A binder to this site on the Serratia antibiotic biosynthesis monooxygenase had to satisfy two kinds of chemistry at once: a cluster of aromatic and aliphatic side chains, and the acidic and basic groups around it, which are costly to strip of water without a polar partner. Variants of a nanobody were compared against this surface. All structures and binding effects were computed, and none was tested experimentally.

Target sequence: MFIAIYQFSVKPGHEHAFRQAWLALTQGIYLQRGSLGSRLHRDMGGQFIGYAQWPSRVAWESAGDIQLDERYRQARERMRATLLADKTLFEMEVTDDYLQIRPFD

Starting nanobody: EVQLVESGGGLVQPGGSLRLSCAASGFTLSDGYNSWVRQAPGKGLEWIGRINEDGTTLYNPSLKSLVTISRDNSKNTLYLQMNSLRAEDTATYYCATRDSFSFVDDGKAYWGQGTTVTVSS

In silico complex, binder last:
Amino acid sequence: MFIAIYQFSVKPGHEHAFRQAWLALTQGIYLQRGSLGSRLHRDMGGQFIGYAQWPSRVAWESAGDIQLDERYRQARERMRATLLADKTLFEMEVTDDYLQIRPFD
Amino acid sequence: EVQLVESGGGLVQPGGSLRLSCAASGFTLSDGYNSWVRQAPGKGLEWIGRINEDGTTLYNPSLKSLVTISRDNSKNTLYLQMNSLRAEDTATYYCATRDSFSFVDDGKAYWGQGTTVTVSS
């Protein structure tokens, strides 16, 4: 399982619009591009940090080859309009996973 | 039209070395991110590594001691050097390229047809 960590630098005053657009876009990525889900965080400096799970690094690297439906492409444009920058902070493989619903039996 | 053509595959003995090439046309490799991926018979795709626009490299930690990725920008060609090959390294080897990994940008990816490496005594 592959993990990507993103940093988003959001334009001041655009945080609500950013979160709404991110939520809409990540649903499309989950439904149409084979993502295993994502989570959004805010760090102590006020930056937004995205966590995304993928079946593999190849799936993550190839996800852009799948065209999203119009509503999700529109969400991506709205998200882009709220950003000063985005970048990938970490590209990681899961080696050991103890985030289990049933840790025993 | 963007094309990636792998070459240099073949039969090699265990402990041997092989250099694979990936010649690109229709775009400049140094404008993008260039990856090597392999698929062993009956298995899924395994990422080997990537060379970035600035020439920095990333490797699959389980393969790092085996492989070296390089790029010759004057020939627009990506290379995979493999050393100390084992039977488990038998696979079809693919090169791929894309122009972005940004969350909000759809980078287009292109894949080669692959070249087969067989490690057998």
């Amino acid at each position: 399982m592959f993990i990507a960590i993103y940093q988003f630098s959001v334009k001041p005053g655009h945080e609500h619009a950013f979160r709404q657009a991110w939520l809409a876009l990540t649903q499309g990525i989950y439904l149409q591009r084979g993502s295993l889900g994502s989570r959004l965080h805010r760090d102590m400096g006020g930056q937004f940090i995205g966590y995304a799970q993928w079946p593999s690094r190849v799936a993550w690297e190839s996800a852009g080859d799948i065209q999203l439906d119009e509503r999700y492409r529109q969400a991506r444009e709205r998200m882009r309009a709220t950003l000063l920058a985005d970048k990938t902070l970490f590209e990681m493989e899961v080696t050991d996973d103890y985030l289990q619903i049933r840790p025993f039996d | 039209e963007v094309q990636l053509v792998e070459s240099g595959g073949g039969l090699v003995q265990p402990g041997g070395s092989l250099r694979l090439s990936c010649a690109a046309s229709g775009f400049t490799l140094s404008d993008g991110y260039n990856s090597w991926v392999r698929q062993a018979p009956g298995k899924g795709l395994e990422w080997i590594g990537r060379i970035n626009e600035d020439g920095t490299t990333l490797y699959n930690p389980s393969l790092k001691s085996l492989v070296t990725i390089s790029r010759d920008n004057s020939k627009n060609t990506l290379y995979l050097q493999m050393n100390s090959l084992r039977a488990e390294d038998t696979a079809t080897y693919y090169c791929a390229t894309r122009d972005s990994f940004s969350f909000v940008d759809d980078g287009k990816a292109y894949w080669g047809q692959g070249t087969t490496v067989t490690v057998s005594s």

Numbering ran sequentially along each chain, without an antibody scheme. In the starting model, the binder's CDR3 placed Phe103 among target Tyr6, Phe8, Trp22, Leu25, Ile29 and Met79, while binder Ser35, Trp47, Arg50 and Arg98 converged on target Glu61. Each variant was made from and compared with the working design, the best nanobody up to that point.

The predicted outcome of Asp105Gln with Ala109Lys was a loss of binding. These CDR3 positions had supplied a salt bridge to target Arg80 and a backbone hydrogen bond to target Asp65, respectively. The variant could not be placed reliably on the target, so its contacts offered no explanation.

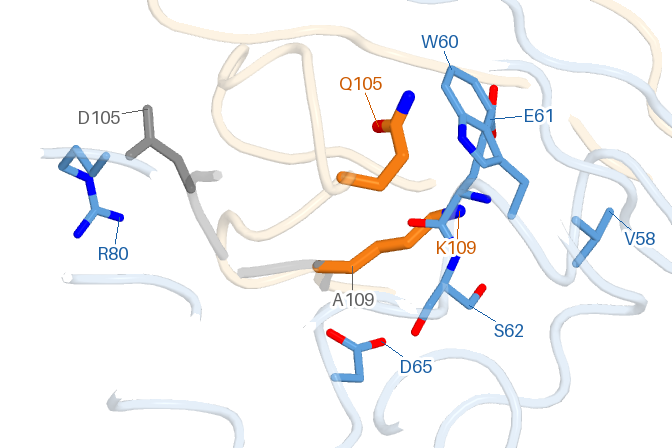
Asp105Gln and Ala109Lys overlaid on the earlier pose, with old side chains gray, new ones orange, and target residues, including Glu61, Asp65 and Arg80, blue. Dashes in these pictures mark polar contacts in a single prediction; the description keeps to bonds found in a majority of the models.

Arg50Asn with Gly107Lys was modelled as much looser than the working design. Binder Arg50, in CDR2, had formed salt bridges with target Glu61 and Glu91, whereas Gly107 had only grazed the target. No dependable pose emerged. A short, neutral asparagine could not have replaced those ion pairs, although the lysine may also have contributed.

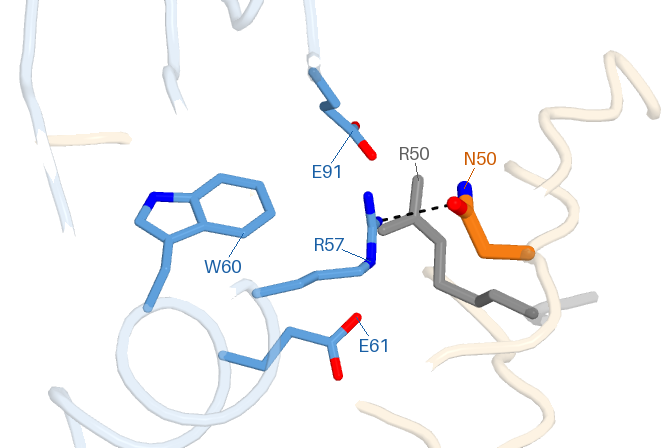
Arg50Asn beside target Arg57, Trp60, Glu61 and Glu91.

Applied to the working design, Arg98Glu with Asp105Tyr was predicted to disfavor binding strongly. Binder Arg98 had packed against target Glu61 and hydrogen-bonded to its backbone. The new arrangement was uncertain, but an acid near Glu61 and a bulky ring at binder position 105 were both plausible liabilities.

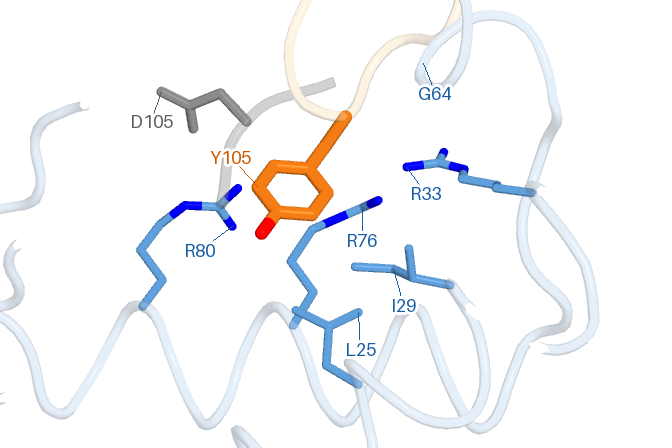
Asp105Tyr overlaid on the earlier pose, near target Arg33, Arg76 and Arg80.

The binder with Phe103Tyr was expected to bind more avidly than the working design. The ring kept its nonpolar neighbors and the backbone kept its hydrogen bond to target Asp86, while the added hydroxyl reached target Thr26. Satisfying a polar group in this greasy pocket apparently outweighed lost packing between binder Trp111 and target Val58. The edit was carried forward.

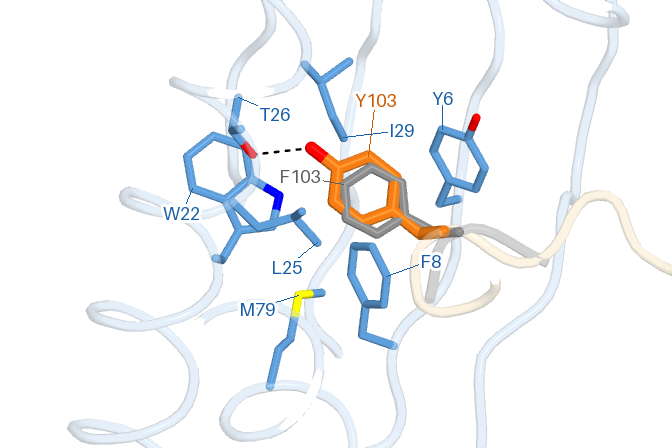
Phe103Tyr among target Tyr6, Phe8, Trp22, Leu25, Thr26, Ile29 and Met79.

For Val104Asp, the computed outcome was weaker engagement. This CDR3 valine had rested against target Met79, Arg80 and Leu83. Aspartate gained a salt bridge to Arg80 but left Leu83 and sat near target Asp86, which lost its hydrogen bond to the binder's Tyr103 backbone. Charge repulsion and poorer nonpolar packing probably cost more than the ion pair returned.

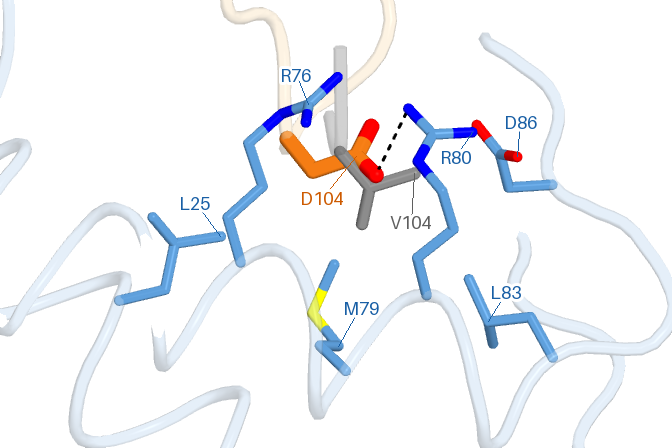
Val104Asp near target Arg76, Met79, Arg80, Leu83 and Asp86.

Asp105Ser with Ala109Asn was predicted to be tighter than the working design. Serine gave up the salt bridge to target Arg80. However, where binder Ala109 had by then only brushed target Asp65, asparagine hydrogen-bonded to it through both side chain and backbone, and also reached the backbone of target Glu61. That network may have driven the gain, but neither edit was tested alone. Both were retained.

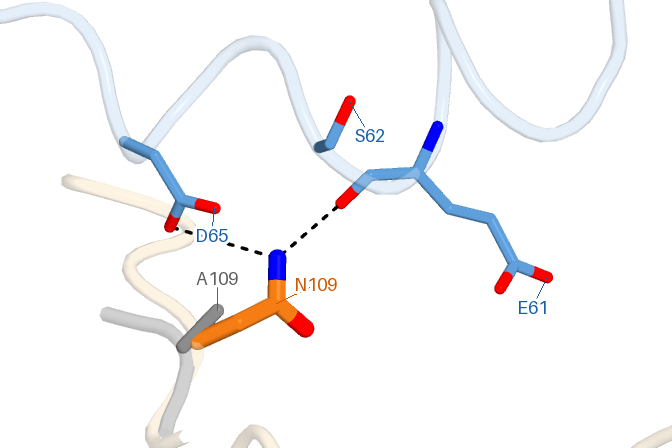
Ala109Asn beside target Glu61, Ser62 and Asp65.

Introduced into this design, Val104Glu strongly disfavored modelled binding. Like aspartate, glutamate paired with target Arg80, lost contact with Leu83 and approached Asp86. Hydrogen bonds from binder Ser35 and the Tyr103 backbone also disappeared. The longer side chain brought no rescue, suggesting that negative charge itself suited the position poorly.

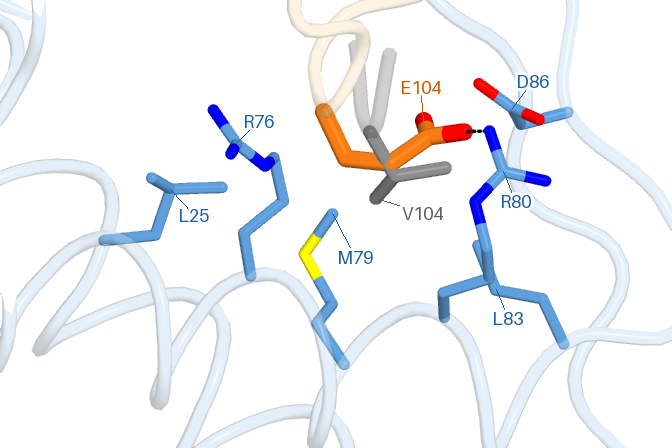
Val104Glu near target Arg76, Met79, Arg80, Leu83 and Asp86.

The binder with Tyr103Lys and Asn109Arg was expected to bind far less avidly. The edits removed the ring from the target's pocket and the amide that engaged target Asp65, and no reliable pose remained. Burying a lysine among nonpolar residues would be costly, though its effect could not be separated from that of the arginine.

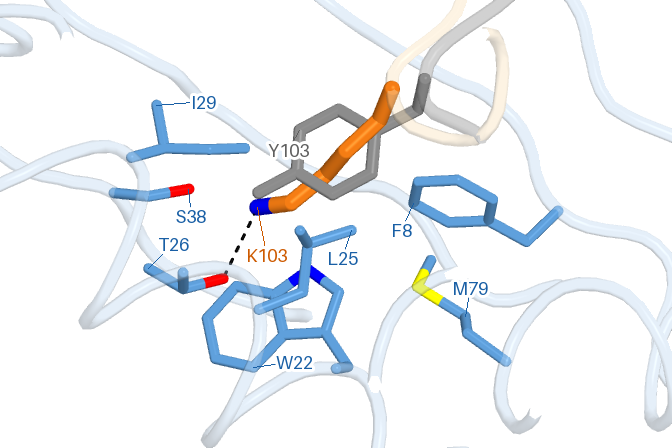
Tyr103Lys with target Phe8, Trp22, Leu25, Thr26, Ile29 and Met79.

The predicted result of Tyr103Pro with Ser105Phe was a large loss. The binder shifted: Phe105, replacing a peripheral serine, entered the pocket, while Pro103 lay against target Trp60 and Glu61. The substitute ring missed target Trp22 and Thr26, and binder Ser35, Trp47 and Arg98 lost hydrogen bonds to Glu61. Refilling the pocket apparently did not compensate, even with a new salt bridge from Arg98 to Glu61.

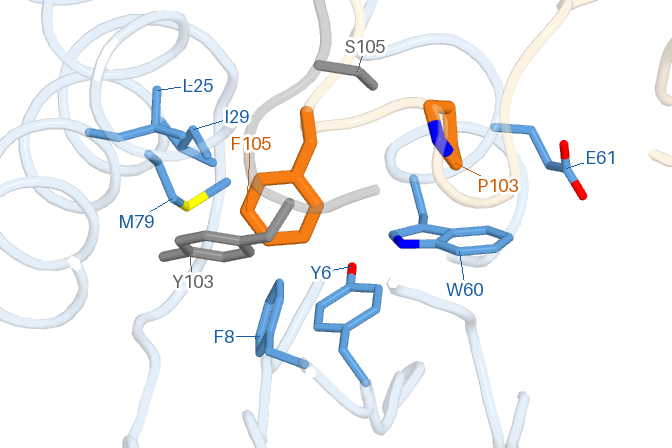
Tyr103Pro and Ser105Phe, with the old binder overlaid on the new pose, near target Tyr6, Phe8, Trp60 and Glu61.

Ser35Asn with Arg98Lys was computed to be looser than the working design. Lysine kept the hydrogen bond to the backbone of target Glu61 and added a salt bridge. In CDR1, however, asparagine lost serine's hydrogen bond to that glutamate, and binder Trp47 and Phe101 also lost their contacts with it. The larger residue at position 35 may have disturbed this cluster.

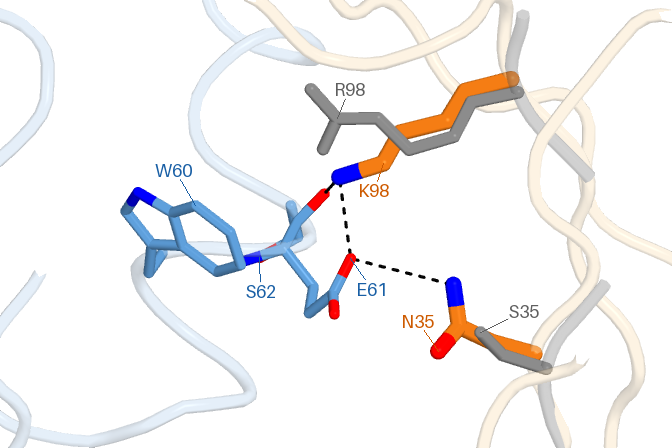
Ser35Asn and Arg98Lys beside target Trp60, Glu61 and Ser62.

Applied to the working design, Glu53Asp with Arg98Lys was predicted to favor binding. Neither acid at CDR2 position 53 touched the target consistently, and lysine made the same hydrogen bond as arginine to the backbone of target Glu61, so the contacts did not explain the gain. The result did cast further suspicion on Ser35Asn in the preceding variant. Glu53Asp and Arg98Lys were both carried forward.

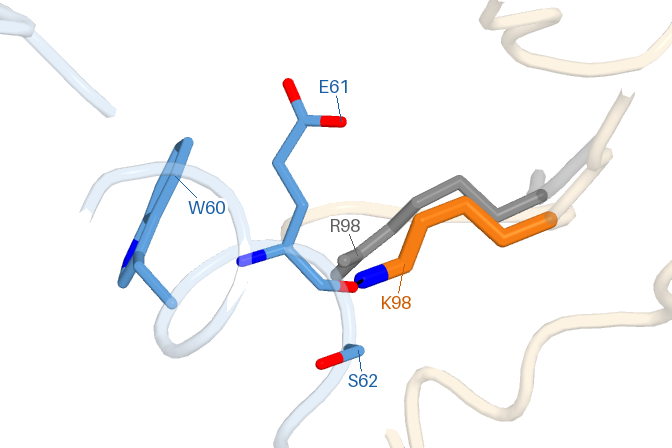
Arg98Lys beside target Trp60, Glu61 and Ser62.

With Arg50Phe, the nanobody was expected to bind much less avidly. Arginine had bridged target Glu61 and Glu91 despite lying near target Arg57, and the phenylalanine variant had no well-defined placement. This single edit isolated position 50 and suggested that its ion pairs were worth more than relief from the neighboring positive charge.

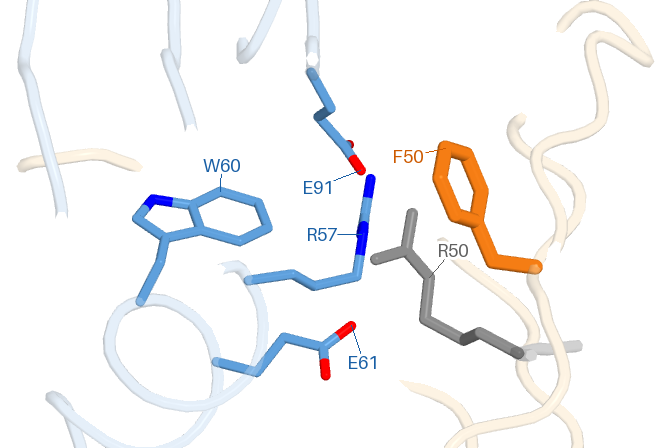
Arg50Phe with target Arg57, Trp60, Glu61 and Glu91.

The modelled outcome of Lys98Arg with Ser105Trp was a large loss. The restored arginine did not keep the hydrogen bond to the backbone of target Glu61. Tryptophan, like serine before it, made little contact, and binder Val104 stopped packing against target Arg80. Because earlier working designs had accommodated Arg98, distortion of the loop by the indole seemed a plausible contributor.

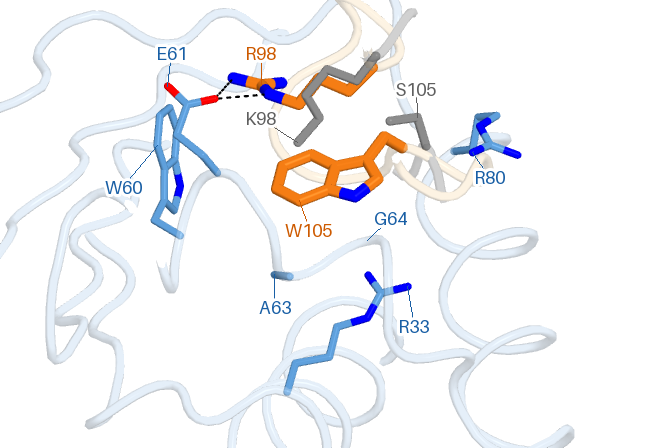
Lys98Arg and Ser105Trp near target Arg33, Trp60, Glu61 and Arg80.

Arg50Tyr with Ser105Tyr was predicted to be far looser than the working design. The edits removed the charge that paired with target Glu61 and Glu91 and enlarged a residue that had scarcely met the target. The pose was unresolved, but the outcome agreed with the other replacements of binder Arg50.

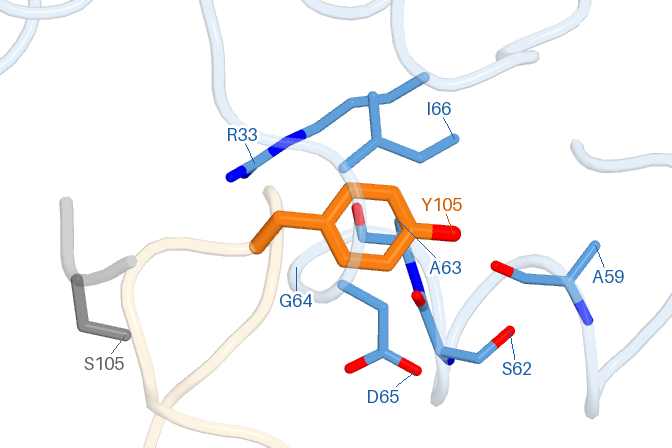
Ser105Tyr overlaid on the earlier pose, with target Arg33, Ser62, Gly64 and Asp65.

In the working design, Tyr103Glu with Ser105Gln strongly disfavored computed binding. Of tyrosine's pocket partners, glutamate retained only target Tyr6, while glutamine stayed peripheral. Binder Asn109 traded its hydrogen bonds to target Asp65 for contacts with Ser62 and Gly64. Exchanging a buried ring for a carboxylate was the likelier source of the penalty.

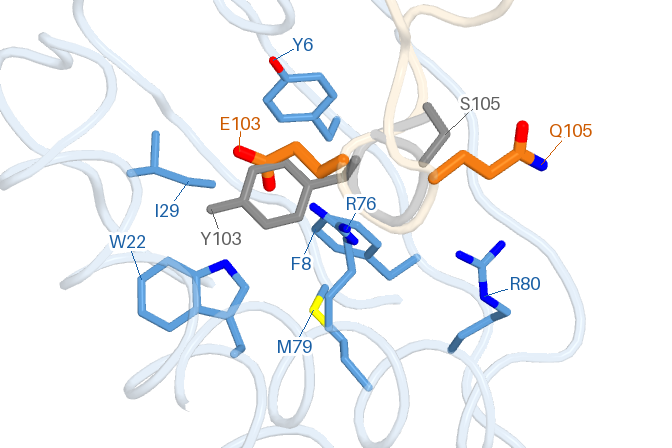
Tyr103Glu and Ser105Gln with target Tyr6, Phe8, Trp22, Arg76 and Arg80.

The binder carrying Arg50Gln and Val104Glu was expected to bind far less avidly. No trustworthy complex was obtained. Glutamine lacked the charge to pair with target Glu61 and Glu91, and Val104Glu had already been unfavorable alone, so either edit might have sufficed.

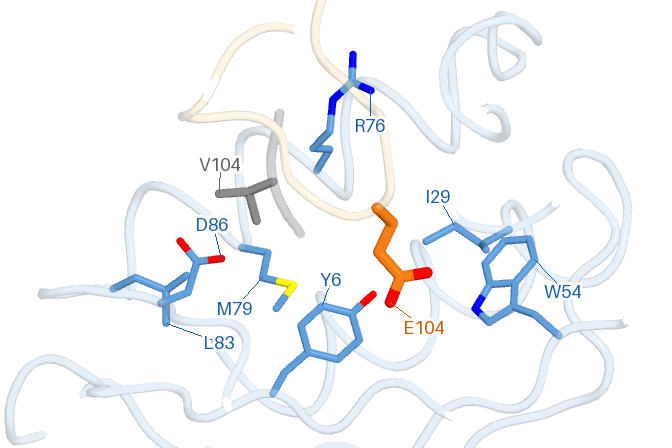
Val104Glu overlaid on the earlier pose, with target Arg76, Met79, Leu83 and Asp86.

For Phe101Leu with Ser102Asn, both in CDR3, the predicted outcome was a large loss. Leucine kept phenylalanine's contact with target Trp60 but not Glu61, and asparagine lay against target Asp86 without serine's hydrogen bond. Binder Val104 and Asn109 also lost contacts. A new backbone hydrogen bond from Leu101 to target Thr88 apparently could not offset a less well seated loop.

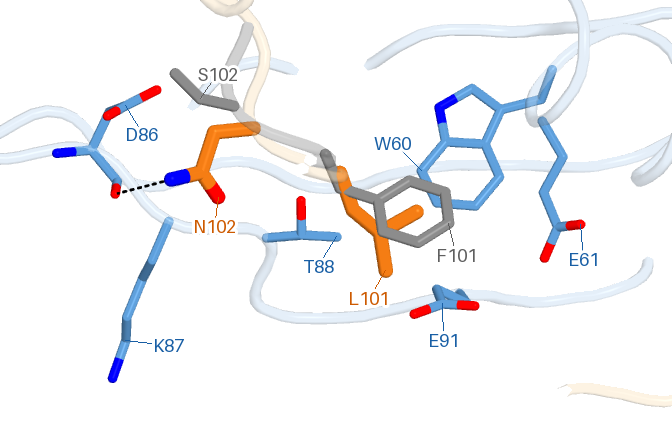
Phe101Leu and Ser102Asn near target Trp60, Glu61, Asp86 and Thr88.

Ser35Phe with Gly107Arg was modelled as much looser than the working design. Phenylalanine could not reproduce serine's hydrogen bond to target Glu61, and arginine found no stable partner where glycine had skimmed the surface. Binder Asp106 also came near target Glu77, and Asn109 lost its backbone hydrogen bond to target Asp65. These changes probably outweighed contacts gained elsewhere.

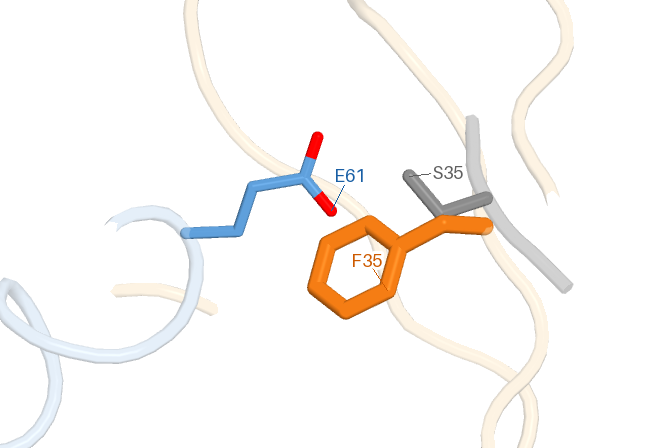
Ser35Phe beside target Glu61.

The best design overall combined Glu53Asp, Arg98Lys, Phe103Tyr, Asp105Ser and Ala109Asn. It ranked far above the start in predicted binding, and its interface was modelled with confidence.

Final nanobody: EVQLVESGGGLVQPGGSLRLSCAASGFTLSDGYNSWVRQAPGKGLEWIGRINDDGTTLYNPSLKSLVTISRDNSKNTLYLQMNSLRAEDTATYYCATKDSFSYVSDGKNYWGQGTTVTVSS

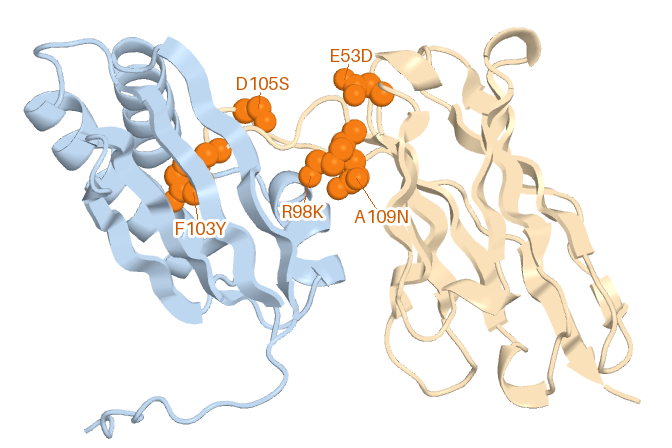
The whole final complex, with the target pale blue, the binder pale orange, and side chains that differ from the start as orange spheres.

Taken together, the predictions favored an aromatic residue at binder position 103, with tyrosine best among those tried, filling the nonpolar pocket and hydrogen-bonding to target Thr26. They also favored arginine at position 50, between target Glu61 and Glu91. Binder Ser35, Trp47, Lys98 and Phe101 completed the contacts around Glu61, and nonpolar Val104 covered target Met79 and Leu83. Binder Ser102 and Asn109 supplied neutral hydrogen-bond partners for target Asp86 and Asp65, and a small serine suited position 105. Only the preferences at positions 50, 103 and 104 rested on single edits. The predictions argued against neutral replacements at 50, charge or proline at 103, and acids at 104 even when they formed a salt bridge. More tentatively, they disfavored larger side chains at 35, aromatic bulk at 105 and basic residues at 107 or 109.